The target is an archaeal Roadblock/LAMTOR2 domain-containing protein, possibly a single domain of it, and the binder is a 94-residue minibinder aimed at a mostly helical patch on its surface.

Target sequence: MQFGSDLGITNDDIEKISPQITFITSNADIEAIALVSQEGYQIAFSALPQYQVDGDQFCGLASALLMTGRSTIQTLFQEDLSEIIVRAQDGYIVITNAGRLVIVCAGTEIDTLMKTVKVTRIAAKNLFKIFEGR

Starting binder sequence: SRDFVKELKDLLAKLAISEDGSVSEDTKKLIKELVNIVIPYYEEYQKNKKDEKLKAKLLKILDAVINKIAWSTNKVVDKIVDALILMRSEVKND

Here is the predicted structure of the unmutated complex.
Amino acid sequence: MQFGSDLGITNDDIEKISPQITFITSNADIEAIALVSQEGYQIAFSALPQYQVDGDQFCGLASALLMTGRSTIQTLFQEDLSEIIVRAQDGYIVITNAGRLVIVCAGTEIDTLMKTVKVTRIAAKNLFKIFEGR
Amino acid sequence: SRDFVKELKDLLAKLAISEDGSVSEDTKKLIKELVNIVIPYYEEYQKNKKDEKLKAKLLKILDAVINKIAWSTNKVVDKIVDALILMRSEVKND
């Protein structure tokens, strides 16, 4: 299902999105990545074999964080959500608004958290451009 | 092709005069030192892109520097980090 009834993801869009996924996986030390709609629907999911998480569960958990985080930032600051960072001792999840898409990254090496955030921001800027004017 | 060395040197100059307050003078000095370690390795790699040992060492140095300075909220440092990430991406994809 697409975010908004007038927004679709075409095969041409997928060809433009895929390099951004590759950019993130090549430049960040992450265990899993997903693209979800602003409504939290899974568009893409990939994980290393040793990272035993179901894609539906991964995206469902990220969607819950996204909805709460967006509501919080909009309520308190009247701004669009930029990103959510959830950090544990040995793991993190980064959720980054990329316009009509949301990028979700999970990693286990905490020293790499901010590199993952920065790499994801670069990809998010490019994804904003992909959907501009649609 | 993108001139990362010129870009990084220009950003270091902007950092030196920044009065943002989000980064101390000692931190500015550390960042300058770290970036100036990267630049000679990158320049040498550009001369010999088939040297896999140099490539691996450059990627390791880039990772260490990025991971160390990416925590800054300073806007010029953020641009330095972006440039280093894109340099790393270029090197890895060679």
């Amino acid at each position: 299902m697409q975010f908004g009834s007038d927004l679709g993801i075409t095969n041409d869009d997928i060809e433009k999105i895929s390099p951004q996924i590759t950019f993130i996986t090549s430049n960040a030390d992450i265990e899993a990545i997903a693209l979800v709609s602003q409504e939290g629907y899974q568009i893409a999911f990939s994980a290393l074999p040793q990272y035993q998480v179901d894609g539906d569960q991964f995206c469902g958990l990220a969607s819950a964080l996204l909805m709460t985080g967006r509501s919080t930032i909009q309520t308190l600051f009247q701004e669009d959500l930029s990103e959510i960072i959830v950090r544990a001792q040995d793991g993190y999840i980064v959720i980054t608004n990329a316009g009509r898409l949301v990028i979700v990254c999970a990693g286990t090496e905490i020293d790499t958290l901010m590199k993952t955030v920065k790499v994801t921001r670069i990809a998010a800027k490019n994804l904003f451009k992909i959907f501009e004017g649609r | 092709s993108r001139d990362f060395v010129k870009e990084l040197k220009d950003l270091l100059a902007k950092l030196a005069i920044s009065e943002d307050g989000s980064v101390s003078e000692d931190t500015k000095k550390l960042i300058k030192e770290l970036v100036n370690i990267v630049i000679p390795y990158y320049e040498e790699y550009q001369k010999n892109k088939k040297d896999e040992k140099l490539k691996a060492k450059l990627l390791k140095i880039l990772d260490a520097v990025i991971n160390k300075i990416a925590w800054s909220t300073n806007k010029v440092v953020d641009k330095i980090v972006d440039a280093l990430i894109l340099m790393r991406s270029e090197v890895k994809n060679d």

The site includes the target's Phe23, Ser26 and Asn27, a second helical stretch from Ile110 to Ile122, Asp29 in a loop and Arg87 in a strand. The binder faces it with helices 3 and 4 and the loop between them. All structures and binding effects here are model predictions, not experimental findings. Every substitution is in the binder, and each mutant is built from and compared with the best design so far, initially the starting design.

## Mutant 1

What does W71M+S89T do, in the loop and helix 4?

Result: It is predicted to weaken binding greatly and is dropped. Trp71 originally rests against the target's Met114, and Ser89 against its Phe23. The mutant cannot be placed reliably on the target, so its contacts are unknown and neither substitution can be singled out.

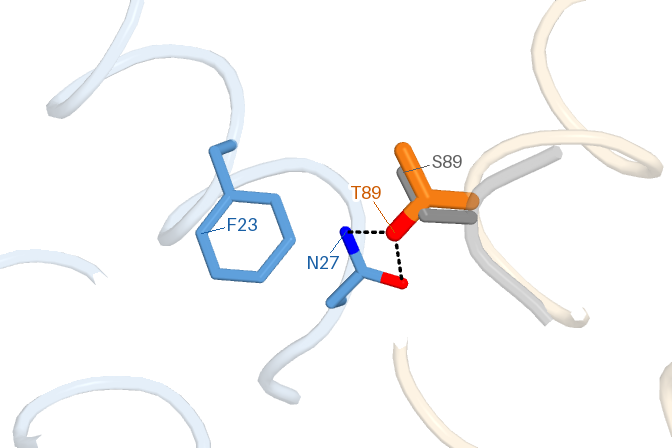
S89T beside the target's Phe23 and Asn27, with the old side chain gray, the new one orange and target residues blue. The close-ups each come from a single predicted structure, whose polar contacts are dashed; the text goes by what most predictions agree on, which may be fewer bonds.

## Mutant 2

How does A70V, in helix 3, fare?

Result: Predicted binding is reduced, so Ala70 stays. Alanine touches the target's Met114, and valine also reaches Lys118. However, binder Asp63 and Ile66 lose hold of the target's Lys115, and Ile85 loses Lys118. The branched side chain may nudge the binder out of its close fit.

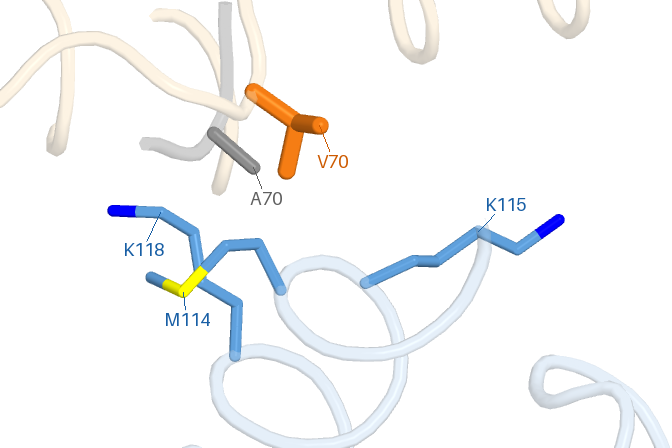
A70V with the target's Met114, Lys115 and Lys118.

## Mutant 3

What follows from D63S+I66V, both in helix 3?

Result: The pair is expected to hurt and is set aside. Asp63 forms a salt bridge with the target's Lys115, which the uncharged serine only grazes. Valine still lies against that lysine, as Ile66 does. Binder Arg88 no longer sits near the like charge of Lys115, yet this does not rescue the mutant. Losing the salt bridge is a plausible cause, though the substitutions are not separated.

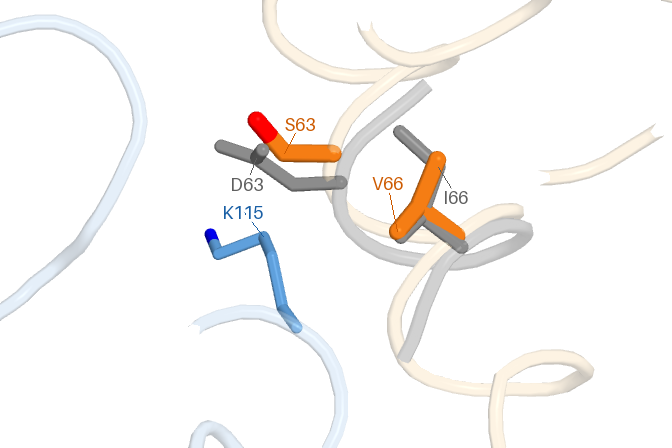
D63S and I66V with the target's Lys115.

## Mutant 4

What is the effect of D82S+S89A in helix 4?

Result: Predicted binding is essentially unchanged, and the starting design stays. Asp82 meets the target's Ile122 and Ser89 its Phe23, and the smaller replacements make only glancing contact. Binder Ala70 gains a backbone hydrogen bond to the target's Lys118, and Arg88 is again clear of Lys115. Either the original contacts matter little or these changes offset their loss.

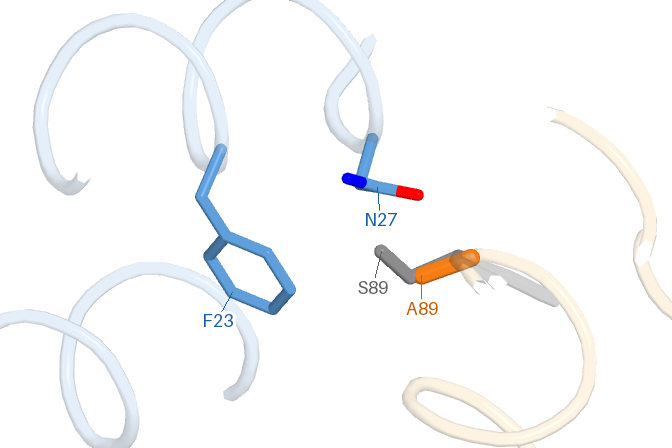
S89A with the target's Phe23 and Asn27.

## Mutant 5

How does D63E+V81I, spanning helices 3 and 4, compare?

Result: It is far inferior by the score and is discarded. Asp63 pairs with the target's Lys115, and Val81 leans on Lys118. Each substitution keeps the chemistry but adds a carbon, and no dependable complex emerges. Tight spacing around these lysines could explain this, but either substitution might be responsible.

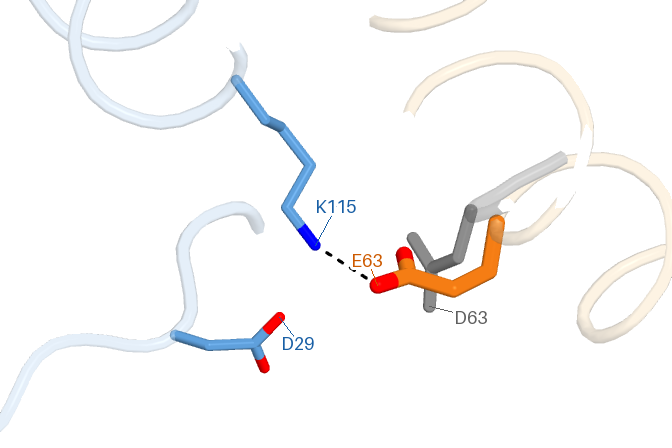
D63E with the target's Asp29 and Lys115.

## Mutant 6

What about N67H+L86Y, also in helices 3 and 4?

Result: This mutant is predicted to diminish binding sharply and is not kept. Asn67 only brushes the target's Asp111, Thr112 and Lys115, while Leu86 makes a hydrophobic contact with Phe23. With rings at both positions, the binder's placement becomes uncertain. Crowding is possible, but there are no contacts to confirm it.

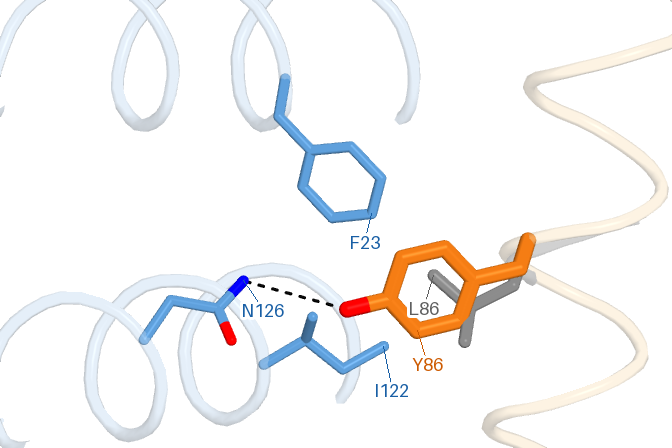
L86Y with the target's Phe23, Ile122 and Asn126.

## Mutant 7

What happens with W71F in the loop?

Result: The substitution is expected to hurt, so tryptophan remains. Its broad double ring lies against the target's Met114, which phenylalanine scarcely reaches. An aromatic ring alone seems insufficient, and the size or shape of tryptophan probably matters.

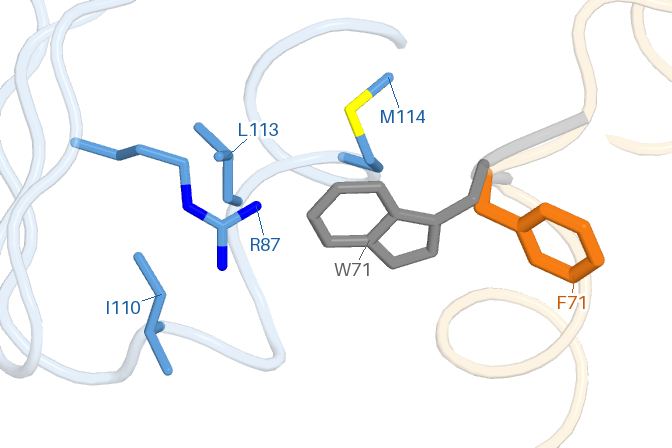
W71F with the target's Arg87, Ile110, Leu113 and Met114.

## Mutant 8

How does the loop substitution W71M do on its own?

Result: It is predicted to weaken binding and is rejected. Methionine keeps the contact with the target's Met114, but a slim, flexible chain probably covers this hydrophobic spot less well than tryptophan. The loss is milder than in mutant 1, suggesting that S89T adds to the cost there.

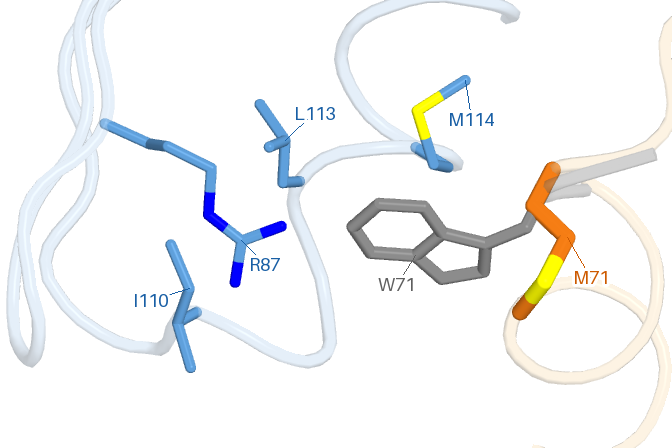
W71M with the target's Arg87, Ile110, Leu113 and Met114.

## Mutant 9

What comes of A70Y+R88T, in helices 3 and 4?

Result: Predicted binding is greatly reduced, and the pair is dropped. Ala70 sits against the target's Met114, while Arg88 hydrogen-bonds to Asn27 and the Ser26 backbone. The mutant has no trustworthy binding position. A bulky tyrosine would plausibly fit poorly where even valine is unfavorable, but the share due to R88T is unknown.

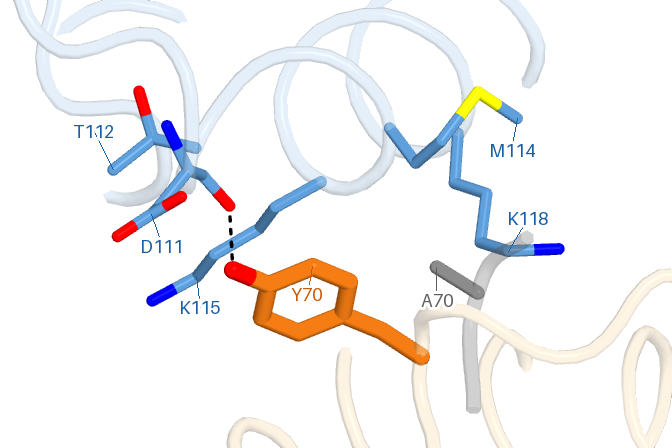
A70Y with the target's Asp111, Thr112, Met114, Lys115 and Lys118.

## Mutant 10

What does N67E do in helix 3?

Result: It is predicted to strengthen binding greatly and becomes the best design so far. Where asparagine only skims the target, the longer, negative glutamate lies along Lys115 and forms a salt bridge with it. Binder Arg88 is also no longer close to that lysine. In this design, the closer engagement of Lys115 appears to outweigh any repulsion between Glu67 and the target's nearby Asp29.

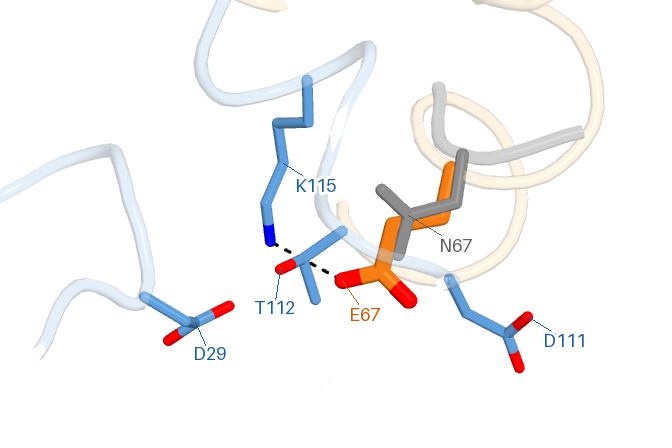
N67E with the target's Asp29, Asp111, Thr112 and Lys115.

## Mutant 11

With Glu67 in place, how does D63S+W71I fare in helix 3 and the loop?

Result: It is expected to hurt badly and is not carried forward. Before the change, Asp63 bridges to the target's Lys115, and Trp71 covers Leu113 and Met114. Afterward, no reliable arrangement is found. Removing a charge and shrinking the loop side chain may both contribute, in line with mutants 3, 7 and 8.

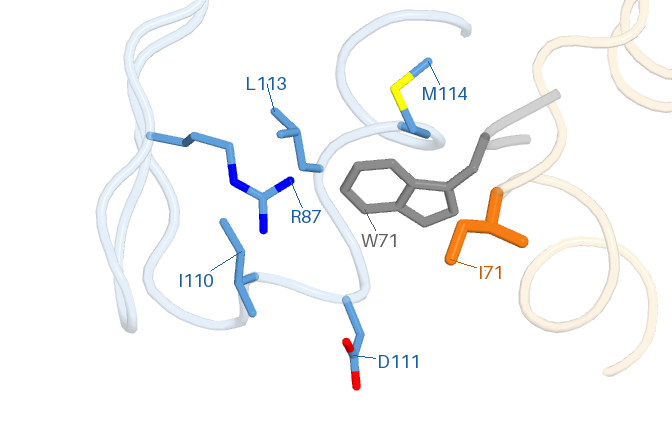
W71I with the target's Arg87, Ile110, Asp111, Leu113 and Met114.

## Mutant 12

What is the outcome of D82L+I85W in helix 4?

Result: The pair is predicted to diminish binding severely and is discarded. Asp82 lightly touches the target's Ile122 and Lys125, whereas Ile85 nestles among Lys118, Val119 and Ile122. The mutant's position on the target is unresolved. Tryptophan may be too large for that niche, although D82L cannot be ruled out.

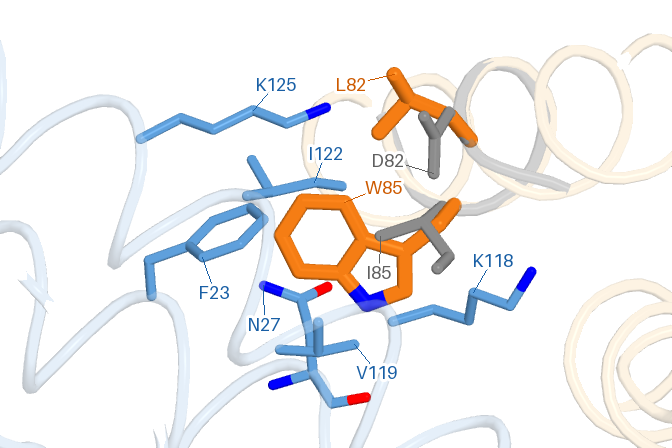
I85W and D82L, overlaid on the earlier design's pose, with the target's Phe23, Asn27, Lys118, Val119, Ile122 and Lys125.

## Mutant 13

How does S89F, in helix 4, perform?

Result: Predicted binding is much reduced, so Ser89 stays. Serine sits against the target's Phe23. A second ring might in principle stack there, but the mutant yields no credible complex. Space is probably limited, which also fits the tolerance of alanine in mutant 4 and the apparent cost of threonine in mutant 1.

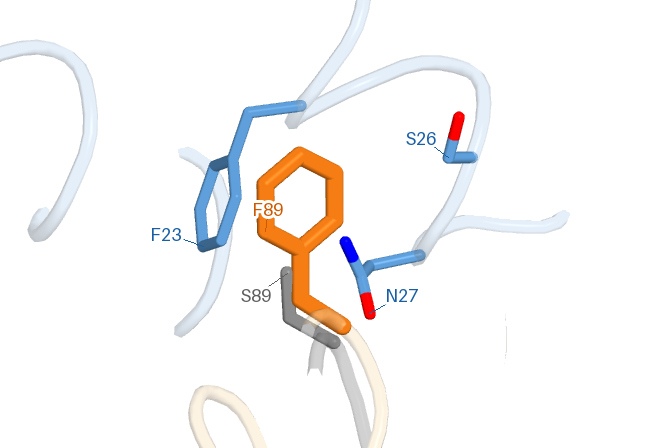
S89F with the target's Phe23, Ser26 and Asn27.

## Mutant 14

What does V81T+R88M bring to helix 4?

Result: It is predicted to boost binding and, with Glu67 retained, is now the best design so far. Threonine lies against the target's Lys118 as valine does. Methionine gives up arginine's hydrogen bonds to Ser26 and Asn27 and rests against Asn27 instead. Removing a positive charge may suit this lysine-bearing site, but neither substitution can be credited alone. Binder Ala70 gains a backbone hydrogen bond to Lys118, though that bond also appears in mutant 4 without a net gain.

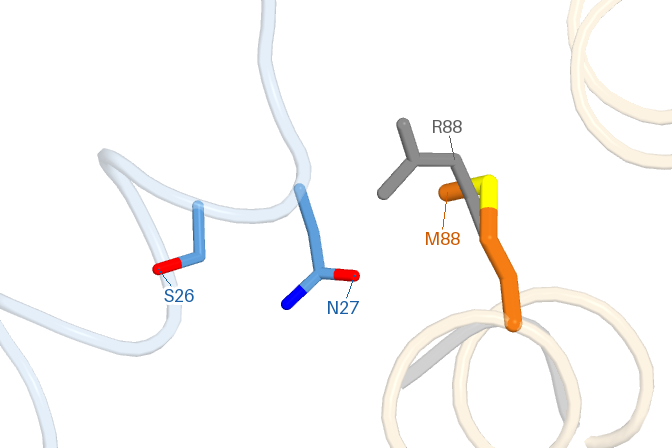
R88M with the target's Ser26 and Asn27.

## Mutant 15

What is the effect of I61V in helix 3?

Result: Predicted binding is about the same, and Ile61 is retained. Neither side chain makes lasting contact with the target, which probably explains why removing a methyl group matters so little.

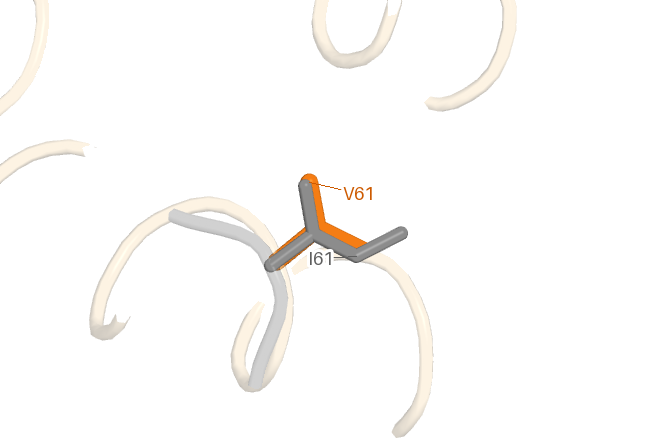
I61V, with no target residue close enough to be drawn.

## Mutant 16

How does Y45F+E67N, in helices 2 and 3, compare?

Result: Predicted binding is virtually unchanged, and the pair is not adopted. Neither residue at position 45 steadily contacts the target. Asn67 loses the salt bridge to the target's Lys115 and the like-charge approach to Asp29, and now lies against Thr112 and Lys115. This closer fit may compensate, or Y45F may contribute indirectly. The advantage of glutamate in mutant 10 thus seems to depend on the rest of the binder.

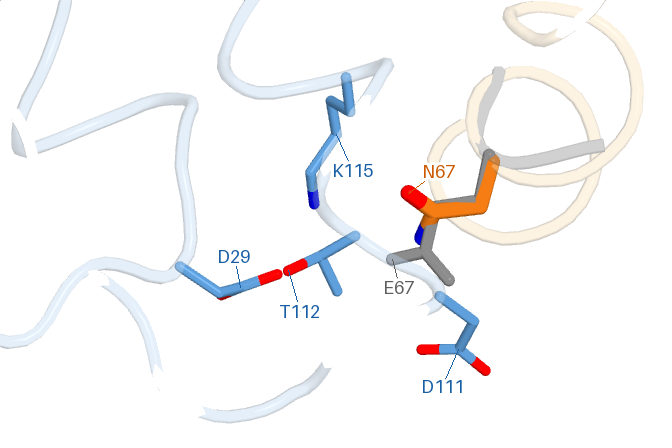
E67N with the target's Asp29, Asp111, Thr112 and Lys115.

## The final design

The best design overall is mutant 14, carrying N67E+V81T+R88M. Its interface is modelled with confidence, and it is predicted to bind far better than the starting design.

Final binder sequence: SRDFVKELKDLLAKLAISEDGSVSEDTKKLIKELVNIVIPYYEEYQKNKKDEKLKAKLLKILDAVIEKIAWSTNKVVDKITDALILMMSEVKND

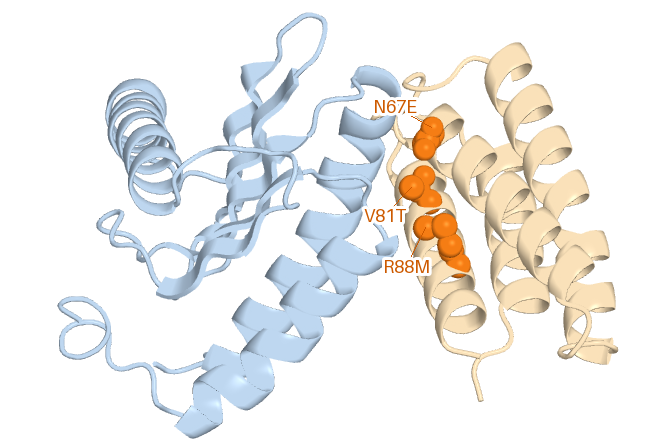
The final complex, with the target pale blue, the binder pale orange and side chains that differ from the start as orange spheres.

## What this target wants from a binder

The predictions favor acidic side chains facing the target's lysines: binder Asp63 and Glu67 at Lys115, with Ile66 alongside, and Asp78 at Lys118. Glu67 brings the largest predicted gain, although asparagine does about as well in a later background containing Y45F. Asp78 is never varied, so its role is inferred from contacts alone.

For hydrophobic contact, they favor the broad ring of Trp71 over the target's Leu113 and Met114, and aliphatic Ile85 and Leu86 toward its Phe23, with Ile85 also meeting Lys118, Val119 and Ile122. Small residues suit binder positions 70 and 89. Uncharged Thr81 and Met88, facing the target's Lys118 and Asn27, are favored as a pair, while binder Lys92 hydrogen-bonds to the backbone of Ser26.

The clearest things to avoid are smaller replacements for Trp71 and extra bulk at positions 70 and 89. Changing Asp63 or enlarging residues 85 and 86 also looks unfavorable in the predictions, though that evidence comes only from paired substitutions.